Biochemist: The target is a CinA C-terminal domain-containing protein from unclassified Candidatus Omnitrophota.

Target sequence: MLKEKKALEILSKRGLTLAIAESCTGGELANRITNIPGSSQVFLLGIIAYSNQAKNRLLKIPKSVIQAKGAVSYETVKLLAVNIAKLSGAAIGMAITGIAGPTGGSKAKPIGTVLIALASDKKAIAQIFHFSGNRLQIKRMASEKALDMLLKFIG

Starting nanobody, numbered sequentially rather than by an antibody scheme: DVQLVESGGGLVQAGGSLRLSCAASGFIFGLALMYWGRQAPGKGREWVSGINRDGSKTAYASSVKGRFTISRDNAKNTLYLQMNNLKPEDTALYYCVKPKRNYVRIIPPSESEAYWGQGTQVTVSS

Structure prediction before any mutation:
């Protein structure tokens, strides 16, 4: 069974809704969700917050947080998950930010560094991952790992 | 900031009709389940009716079923309650209600898990 189909079945059974904020994955996670018929009953909204200005303006991420911690950080990805849920009213918000390459890496945050967060009214979690591969492979692995995290969060 | 502004209340004779409206702002209206609640003098708040995001499903308290019709216009960010065959026991302050979280099913939120408007008074005389 596809991970996205399993996630949607669990969310539907529990009556929970989902919203997603993406950056480096460019909509790939939302596309996997929407490939499953009936996903619109559970999936409320996705935003591709591809610039720092979009994160600030659309998802209310403070400029000071991005300046101090970066867009690829525990602080930023947690706020993205919390705020996509607040904006949409979704029971669960999920967010991904990271560095898919081939440029944009640093010693502290090399290419393949990805942060994924989940938030509900009860808790928010975030995890860092370090993927190897080219740009498209990193996007695919980040989307796959986000589904793993979602399944564990709602399991 | 969530704002819910009810209108359309008034004094009406038993057997009459009223249509309530709720103008909504500060959230994405079409993504929200919406509800009407009411509070009669000397009583607690009770739910009246609910409607899902696209208006395809509705639910009613047993006391109003068959007499009241909830509807929404997502292009105008407006929730409605058509109240027919009004009875003196329908006398209450009527509230537009938005749950803090959007769930899949129409389940009335507890008072603390929702935003409530200021209300519009409906008074039904015999």
């Amino acid at each position: 069974m596809l991970k996205e189909k399993k996630a949607l079945e669990i969310l539907s059974k529990r009556g929970l809704t989902l919203a997603i904020a993406e950056s480096c994955t460019g909509g790939e996670l939302a596309n996997r969700i929407t490939n499953i018929p009936g996903s619109s009953q559970v999936f409320l909204l996705g935003i591709i917050a591809y610039s720092n200005q979009a994160k600030n303006r659309l998802l209310k991420i403070p400029k000071s947080v991005i300046q101090a911690k970066g867009a690829v950080s525990y602080e930023t990805v947690k706020l993205l998950a919390v705020n996509i849920a607040k904006l949409s009213g979704a029971a669960i918000g999920m967010a991904i930010t990271g560095i898919a390459g081939p440029t944009g890496g640093s010693k502290a945050k090399p290419i393949g560094t990805v942060l994924i967060a989940l938030a509900s009214d009860k808790k928010a979690i975030a995890q860092i991952f370090h993927f190897s591969g080219n740009r498209l492979q990193i996007k695919r692995m980040a989307s796959e790992k986000a589904l793993d995290m979602l399944l564990k969060f709602i399991g | 900031d969530v704002q819910l502004v009810e209108s359309g209340g008034g004094l009406v004779q038993a057997g009459g009709s009223l249509r309530l409206s709720c103008a909504a702002s500060g959230f994405i209206f079409g993504l929200a389940l919406m509800y009407w609640g009411r509070q009669a003098p000397g009583k607690g708040r009770e739910w009246v009716s609910g409607i899902n995001r696209d208006g395809s499903k509705t639910a009613y308290a047993s006391s109003v079923k068959g007499r009241f019709t909830i509807s929404r216009d997502n292009a105008k960010n407006t929730l409605y309650l058509q109240m027919n065959n009004l009875k003196p026991e329908d006398t209450a302050l009527y509230y537009c209600v938005k749950p803090k979280r959007n769930y899949v099913r129409i389940i009335p939120p507890s008072e603390s898990e929702a935003y409530w408007g200021q209300g519009t008074q409906v008074t039904v005389s015999s």

Structural biologist: Every structure here, and every gain, loss or lack of effect, is computed rather than measured.

Biochemist: What does R101W, in the nanobody's CDR3, do?

Structural biologist: It gives a predicted loss against the starting design. The arginine hydrogen-bonds to the backbone of target A90 and rests against D121. Tryptophan keeps D121 and adds A91, but gives up that bond. Elsewhere, binder R53 loses its bond to target Q41, and binder Y103 loses contact with target A91, so the bulky ring may disturb the wider fit. The starting design remains the baseline.

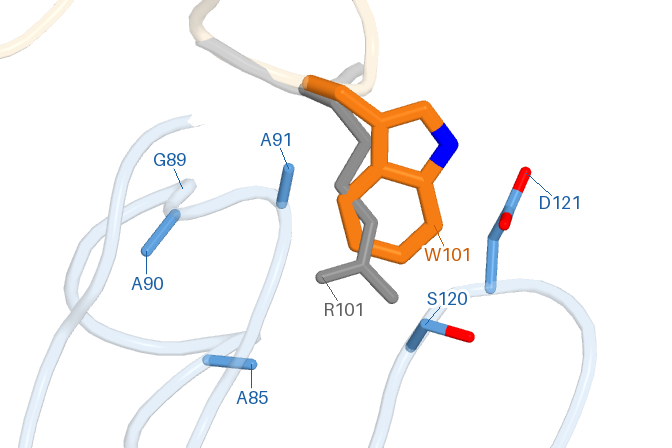
R101W near target A90, A91 and D121, with the old side chain in gray, the new one in orange and target residues in blue. Only one of the repeated predictions is pictured each time, with dashes for its possible hydrogen bonds; some don't hold up in repeat predictions, and the text doesn't count them.

Biochemist: What about V104I, further along that loop?

Structural biologist: Predicted affinity rises. Valine touches only target G15, with which it also shares a backbone hydrogen bond. Isoleucine preserves this and reaches target S12, L16, Q41 and V42, although binder Y103 slips away from target A91. The extra carbon seems to fill space that valine leaves open. This mutant becomes the baseline.

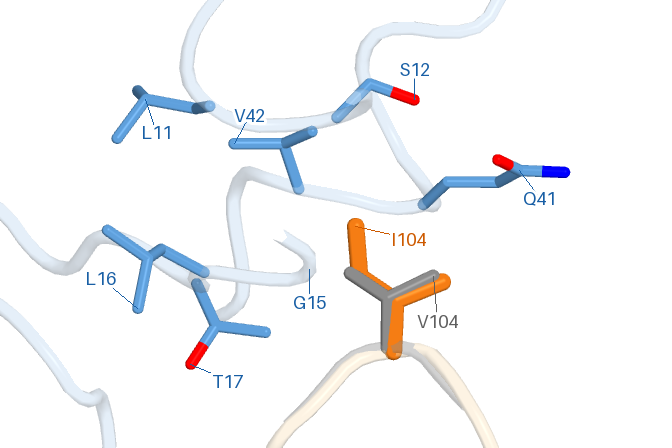
V104I with target S12, G15, L16, Q41 and V42.

Biochemist: How does I28N in CDR1 fare?

Structural biologist: It scores far below the baseline. Isoleucine lies against L87, in a target helix, whereas the asparagine mutant cannot be placed reliably on the target. There are no new contacts to compare, but a polar amide is plausibly a poor partner for leucine. I28 stays.

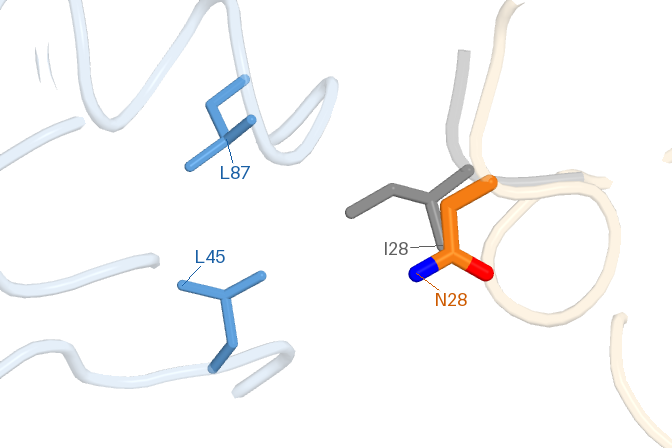
I28N beside target L45 and L87.

Biochemist: And N102S, back in CDR3?

Structural biologist: The modelled interface improves. Serine keeps the main-chain hydrogen bonds to target T17 and G89, while shedding asparagine's bond to the S88 backbone and its packing against G89. Binder Y103 also regains target A91. Perhaps the smaller side chain lets the loop settle better, which would outweigh the lost bond. S102 is carried forward.

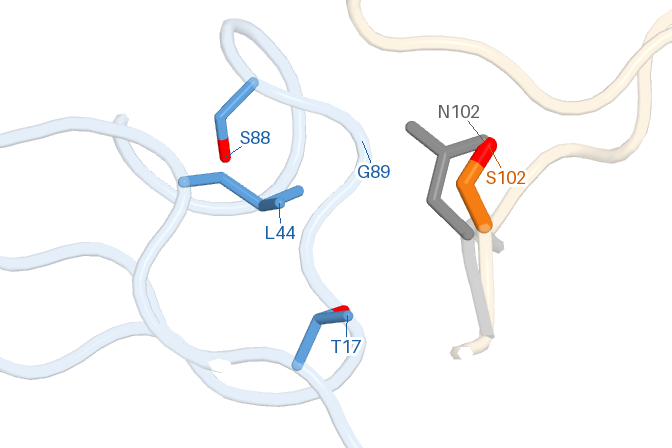
N102S with target T17, S88 and G89.

Biochemist: What happens with R53D in CDR2?

Structural biologist: Predicted affinity falls sharply. In this baseline model, arginine lies along target L44; with aspartate, no dependable binding arrangement emerges. The change both shortens the side chain and reverses its charge, and this mutant cannot separate those effects. R53 is retained.

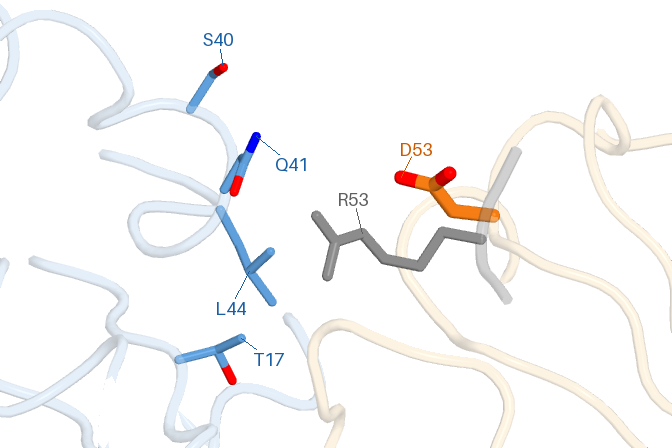
R53D near target S40, Q41 and L44.

Biochemist: How does K57N, also in CDR2, compare?

Structural biologist: It scores about level with the baseline. Neither lysine nor asparagine makes a lasting contact with the target, which probably explains why removing the charge matters so little. The baseline keeps K57.

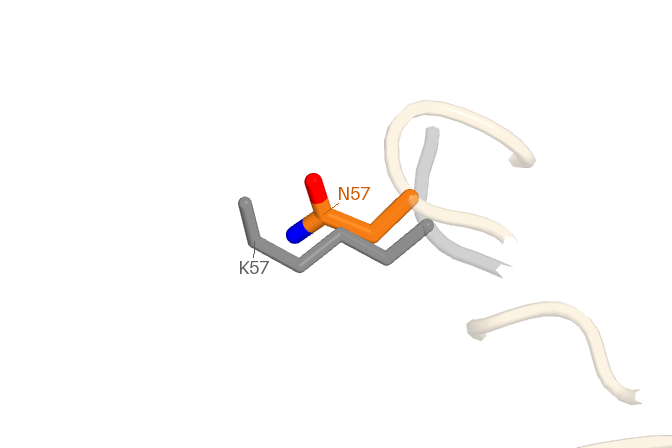
K57N, with no target residue close enough to be drawn.

Biochemist: What is the result of Y103D in CDR3?

Structural biologist: The mutant is predicted to bind more weakly. Tyrosine spans target loop residues G15, L16 and A91, while aspartate touches only G15. Its binder neighbour I104 also loses target L16. A short, charged side chain seems ill suited to covering this largely nonpolar patch, and Y103 stays.

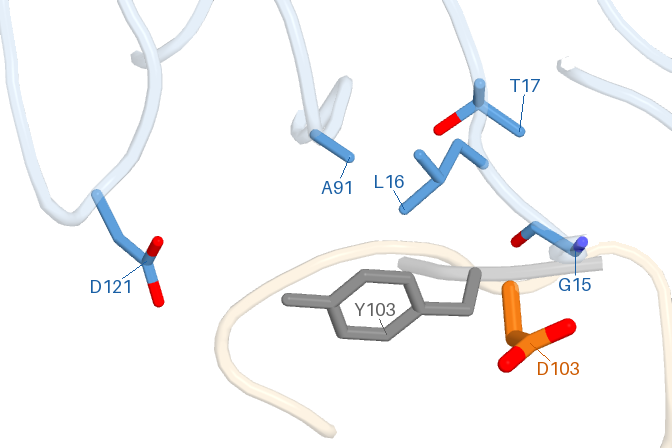
Y103D with target G15, L16 and A91.

Biochemist: And next door, I104P?

Structural biologist: That is a large predicted loss. Proline touches target G15, L16, T17 and V42, but isoleucine's backbone hydrogen bond with G15 disappears, along with its Q41 contact. Binder R101 also loses its bond to target A90, and binder Y103 leaves target L16 and A91. Proline has no amide hydrogen to donate and restricts the backbone, so it probably upsets this whole stretch of CDR3. I104 is kept.

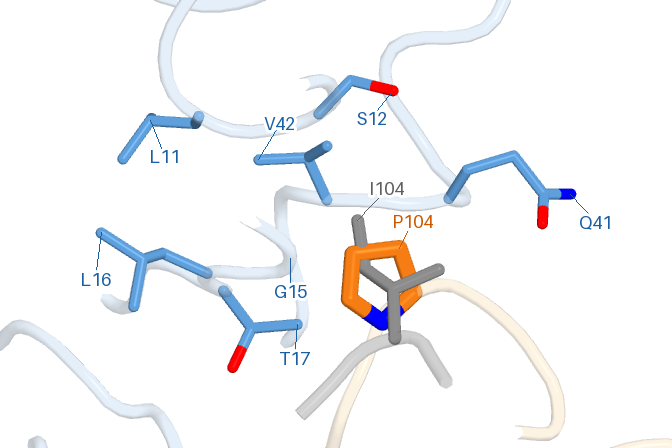
I104P among target G15, L16, T17, Q41 and V42.

Biochemist: What does R101V do?

Structural biologist: It brings a predicted gain. Arginine's hydrogen bond to the target A90 backbone gives way to valine's nonpolar contact with A91. Tryptophan also reaches A91 yet scores below arginine, so that contact alone is not the explanation. I would infer that a compact side chain fits here without straining its neighbours. V101 joins S102 and I104 in the baseline.

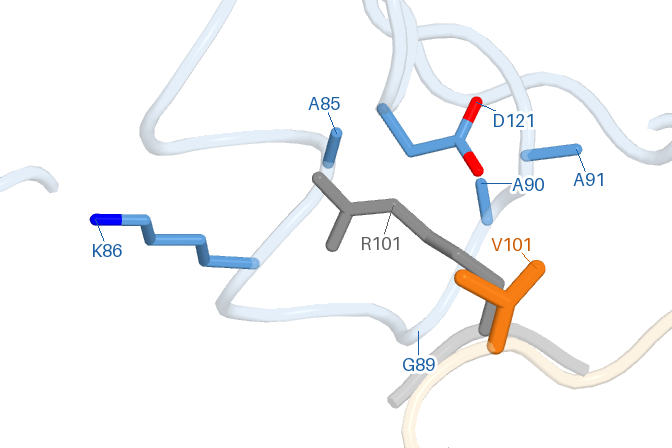
R101V near target A90, A91 and D121.

Biochemist: How about R53K?

Structural biologist: Predicted affinity is essentially unchanged. In the current baseline, arginine hydrogen-bonds to the backbone of target S40 and leans on L44, and lysine does the same. Both offer a flexible hydrocarbon stem with a positive, hydrogen-donating tip, which may be why they are interchangeable here. The baseline keeps arginine.

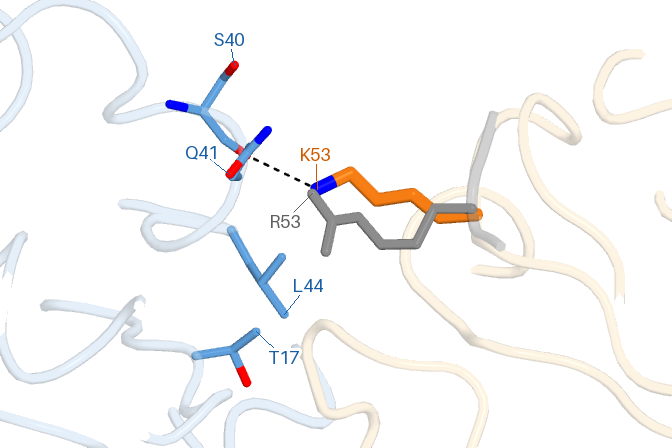
R53K beside target S40 and L44.

Biochemist: What comes of R105F in CDR3?

Structural biologist: It scores far below the baseline. Arginine only grazes target S12, K13, R14 and G15, yet the phenylalanine mutant has no trustworthy placement on the target. Such light contacts do not explain so large an effect. R105 stays.

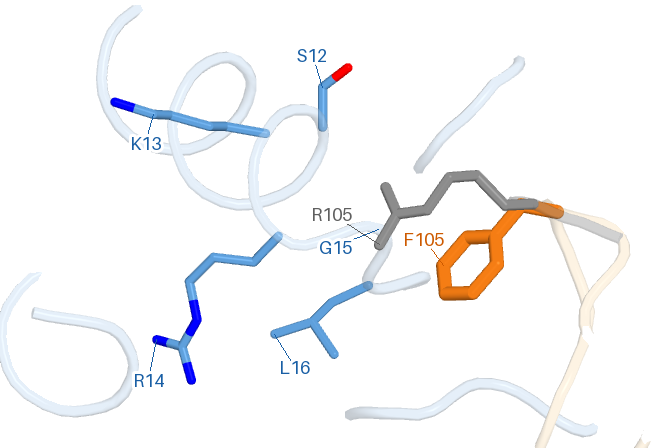
R105F laid onto the earlier design's pose, near target S12, K13, R14 and G15.

Biochemist: And the same substitution in CDR2, R53F?

Structural biologist: The modelled interface deteriorates badly. Arginine's bond to target S40 and its contact with L44 both vanish, and phenylalanine finds no consistent partner. The rigid ring cannot donate that hydrogen bond, and hydrophobicity alone is apparently not enough to hold it against the leucine. The change is dropped.

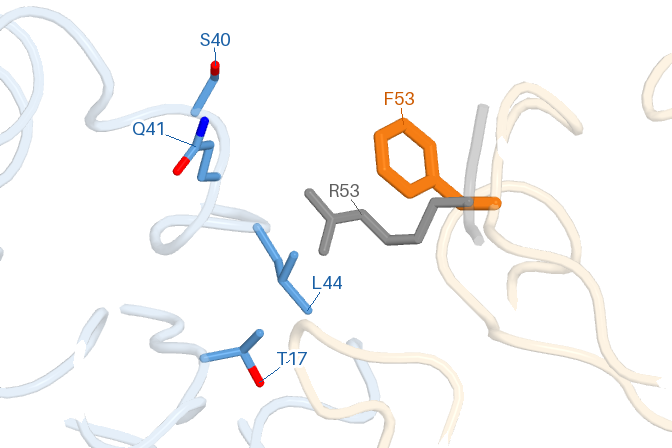
R53F with target S40, Q41 and L44.

Biochemist: Where does L31M in CDR1 land?

Structural biologist: It scores below the baseline. Leucine sits against target S88, whereas methionine contacts L44 and L45 instead. Meanwhile, binder R53 loses its bond to target S40, and binder I104 loses target S12. The longer side chain may nudge the nanobody out of position, gaining local contacts at a cost to the other loops. L31 remains.

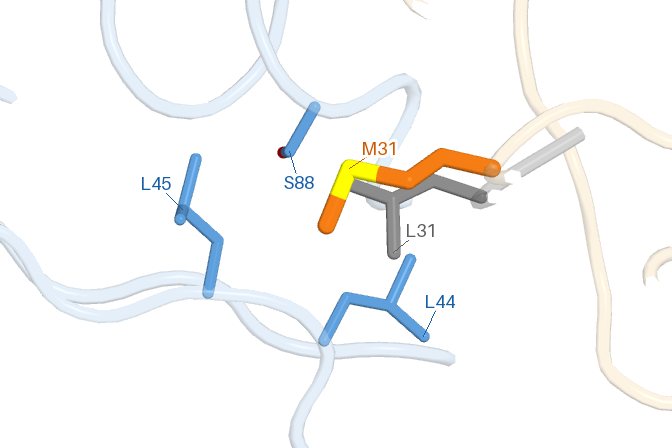
L31M near target L44, L45 and S88.

Biochemist: What about R53Y?

Structural biologist: This mutant is predicted to bind much more weakly. Tyrosine merely brushes target S40, reproducing neither arginine's hydrogen bond there nor its packing with L44. Binder L31 picks up target L45, but that does not compensate. A hydroxyl can donate a hydrogen bond, so the difficulty may lie in positioning it from a rigid ring. R53 stays.

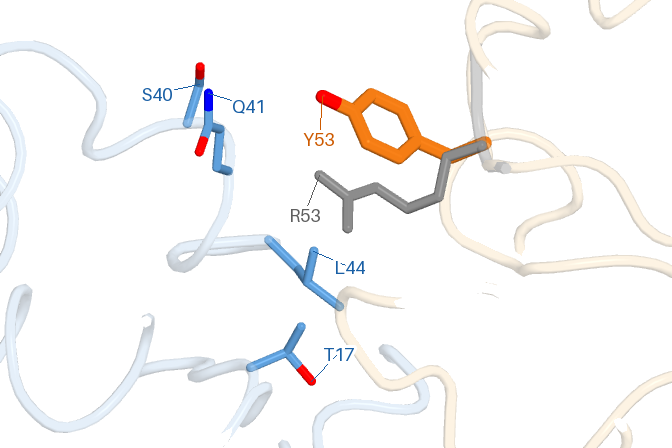
R53Y alongside target S40, Q41 and L44.

Biochemist: How does R105Q turn out?

Structural biologist: There is no appreciable predicted gain or loss. Glutamine skims target S12 and G15, much as arginine skims the stretch from S12 to G15. The positive charge therefore looks dispensable. Given the phenylalanine result, the position may prefer a flexible, polar side chain. The baseline is unchanged.

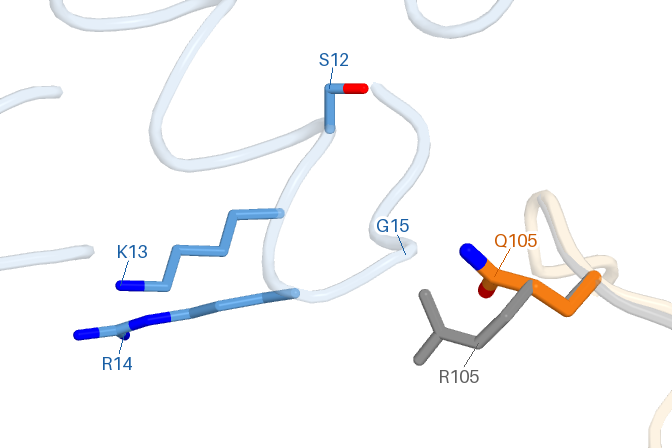
R105Q with target S12, K13, R14 and G15.

Biochemist: And D54N in CDR2?

Structural biologist: It scores about the same as the baseline. Neither the acid nor the amide engages the target persistently, consistent with a position outside the contact surface. D54 is kept.

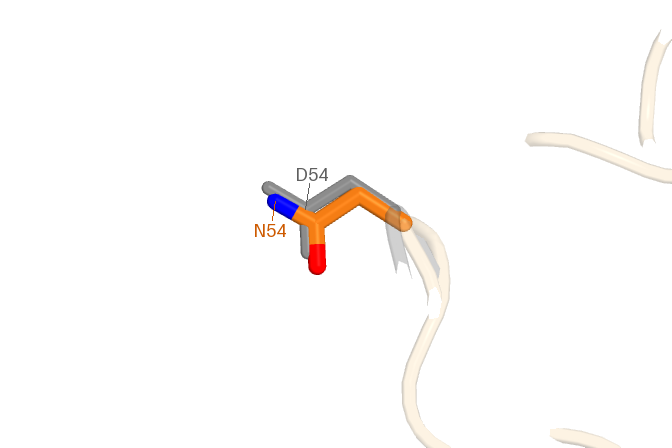
D54N, with no target residue near enough to appear.

Biochemist: What does Y103V do?

Structural biologist: Predicted affinity falls. Where tyrosine covers target G15, L16 and A91, valine makes only glancing contact with G15 and T17. Since aspartate also scores below tyrosine, the shared problem is probably the loss of the ring's reach and broad surface. Y103 is retained.

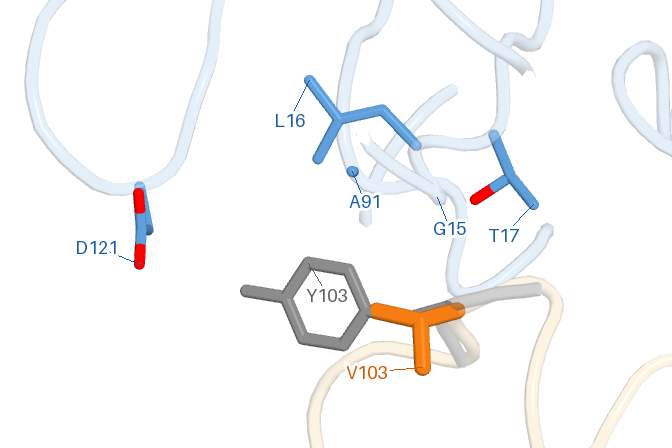
Y103V near target G15, L16, T17 and A91.

Biochemist: Which design is best overall?

Structural biologist: The one carrying R101V, N102S and V104I. It scores far above the starting design, and its interface is predicted with confidence.

Final sequence: DVQLVESGGGLVQAGGSLRLSCAASGFIFGLALMYWGRQAPGKGREWVSGINRDGSKTAYASSVKGRFTISRDNAKNTLYLQMNNLKPEDTALYYCVKPKVSYIRIIPPSESEAYWGQGTQVTVSS

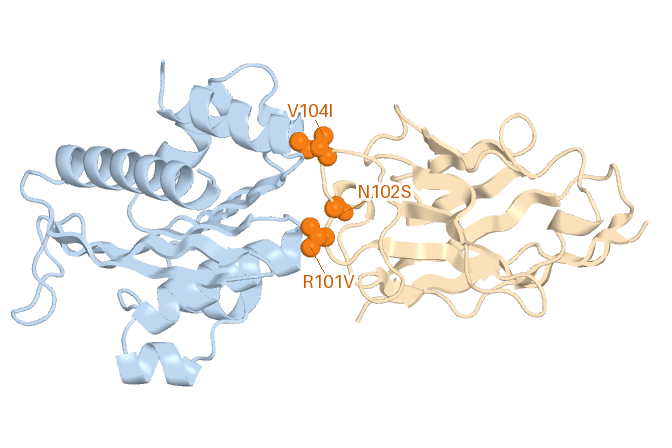
The whole final complex, with the target in pale blue, the binder in pale orange and the side chains changed by R101V, N102S and V104I as orange spheres.

Biochemist: So what does this target want from a binder?

Structural biologist: The predictions favor a CDR3 whose backbone hydrogen-bonds to the target, from binder position 102 to target T17 and G89, and from 104 to target G15. Around those bonds, side-chain size appears to matter. Compact valine at 101 meets target A91, and small serine suits 102. Broad tyrosine at 103 covers target G15, L16 and A91, while isoleucine at 104 reaches the target's helical residues S12, Q41 and V42.

In the other loops, they favor hydrophobic I28 against target L87, L31 against target S88, and a long, positive arginine or lysine at 53 to reach the target's S40 backbone and lie along L44. Binder positions 54 and 57 tolerate asparagine, and 105 tolerates glutamine, without a predicted gain.

The changes most strongly disfavored are proline at 104, asparagine at 28, aspartate or an aromatic ring at 53, and phenylalanine at 105. Tryptophan at 101, methionine at 31, and aspartate or valine at 103 bring smaller but clear predicted losses.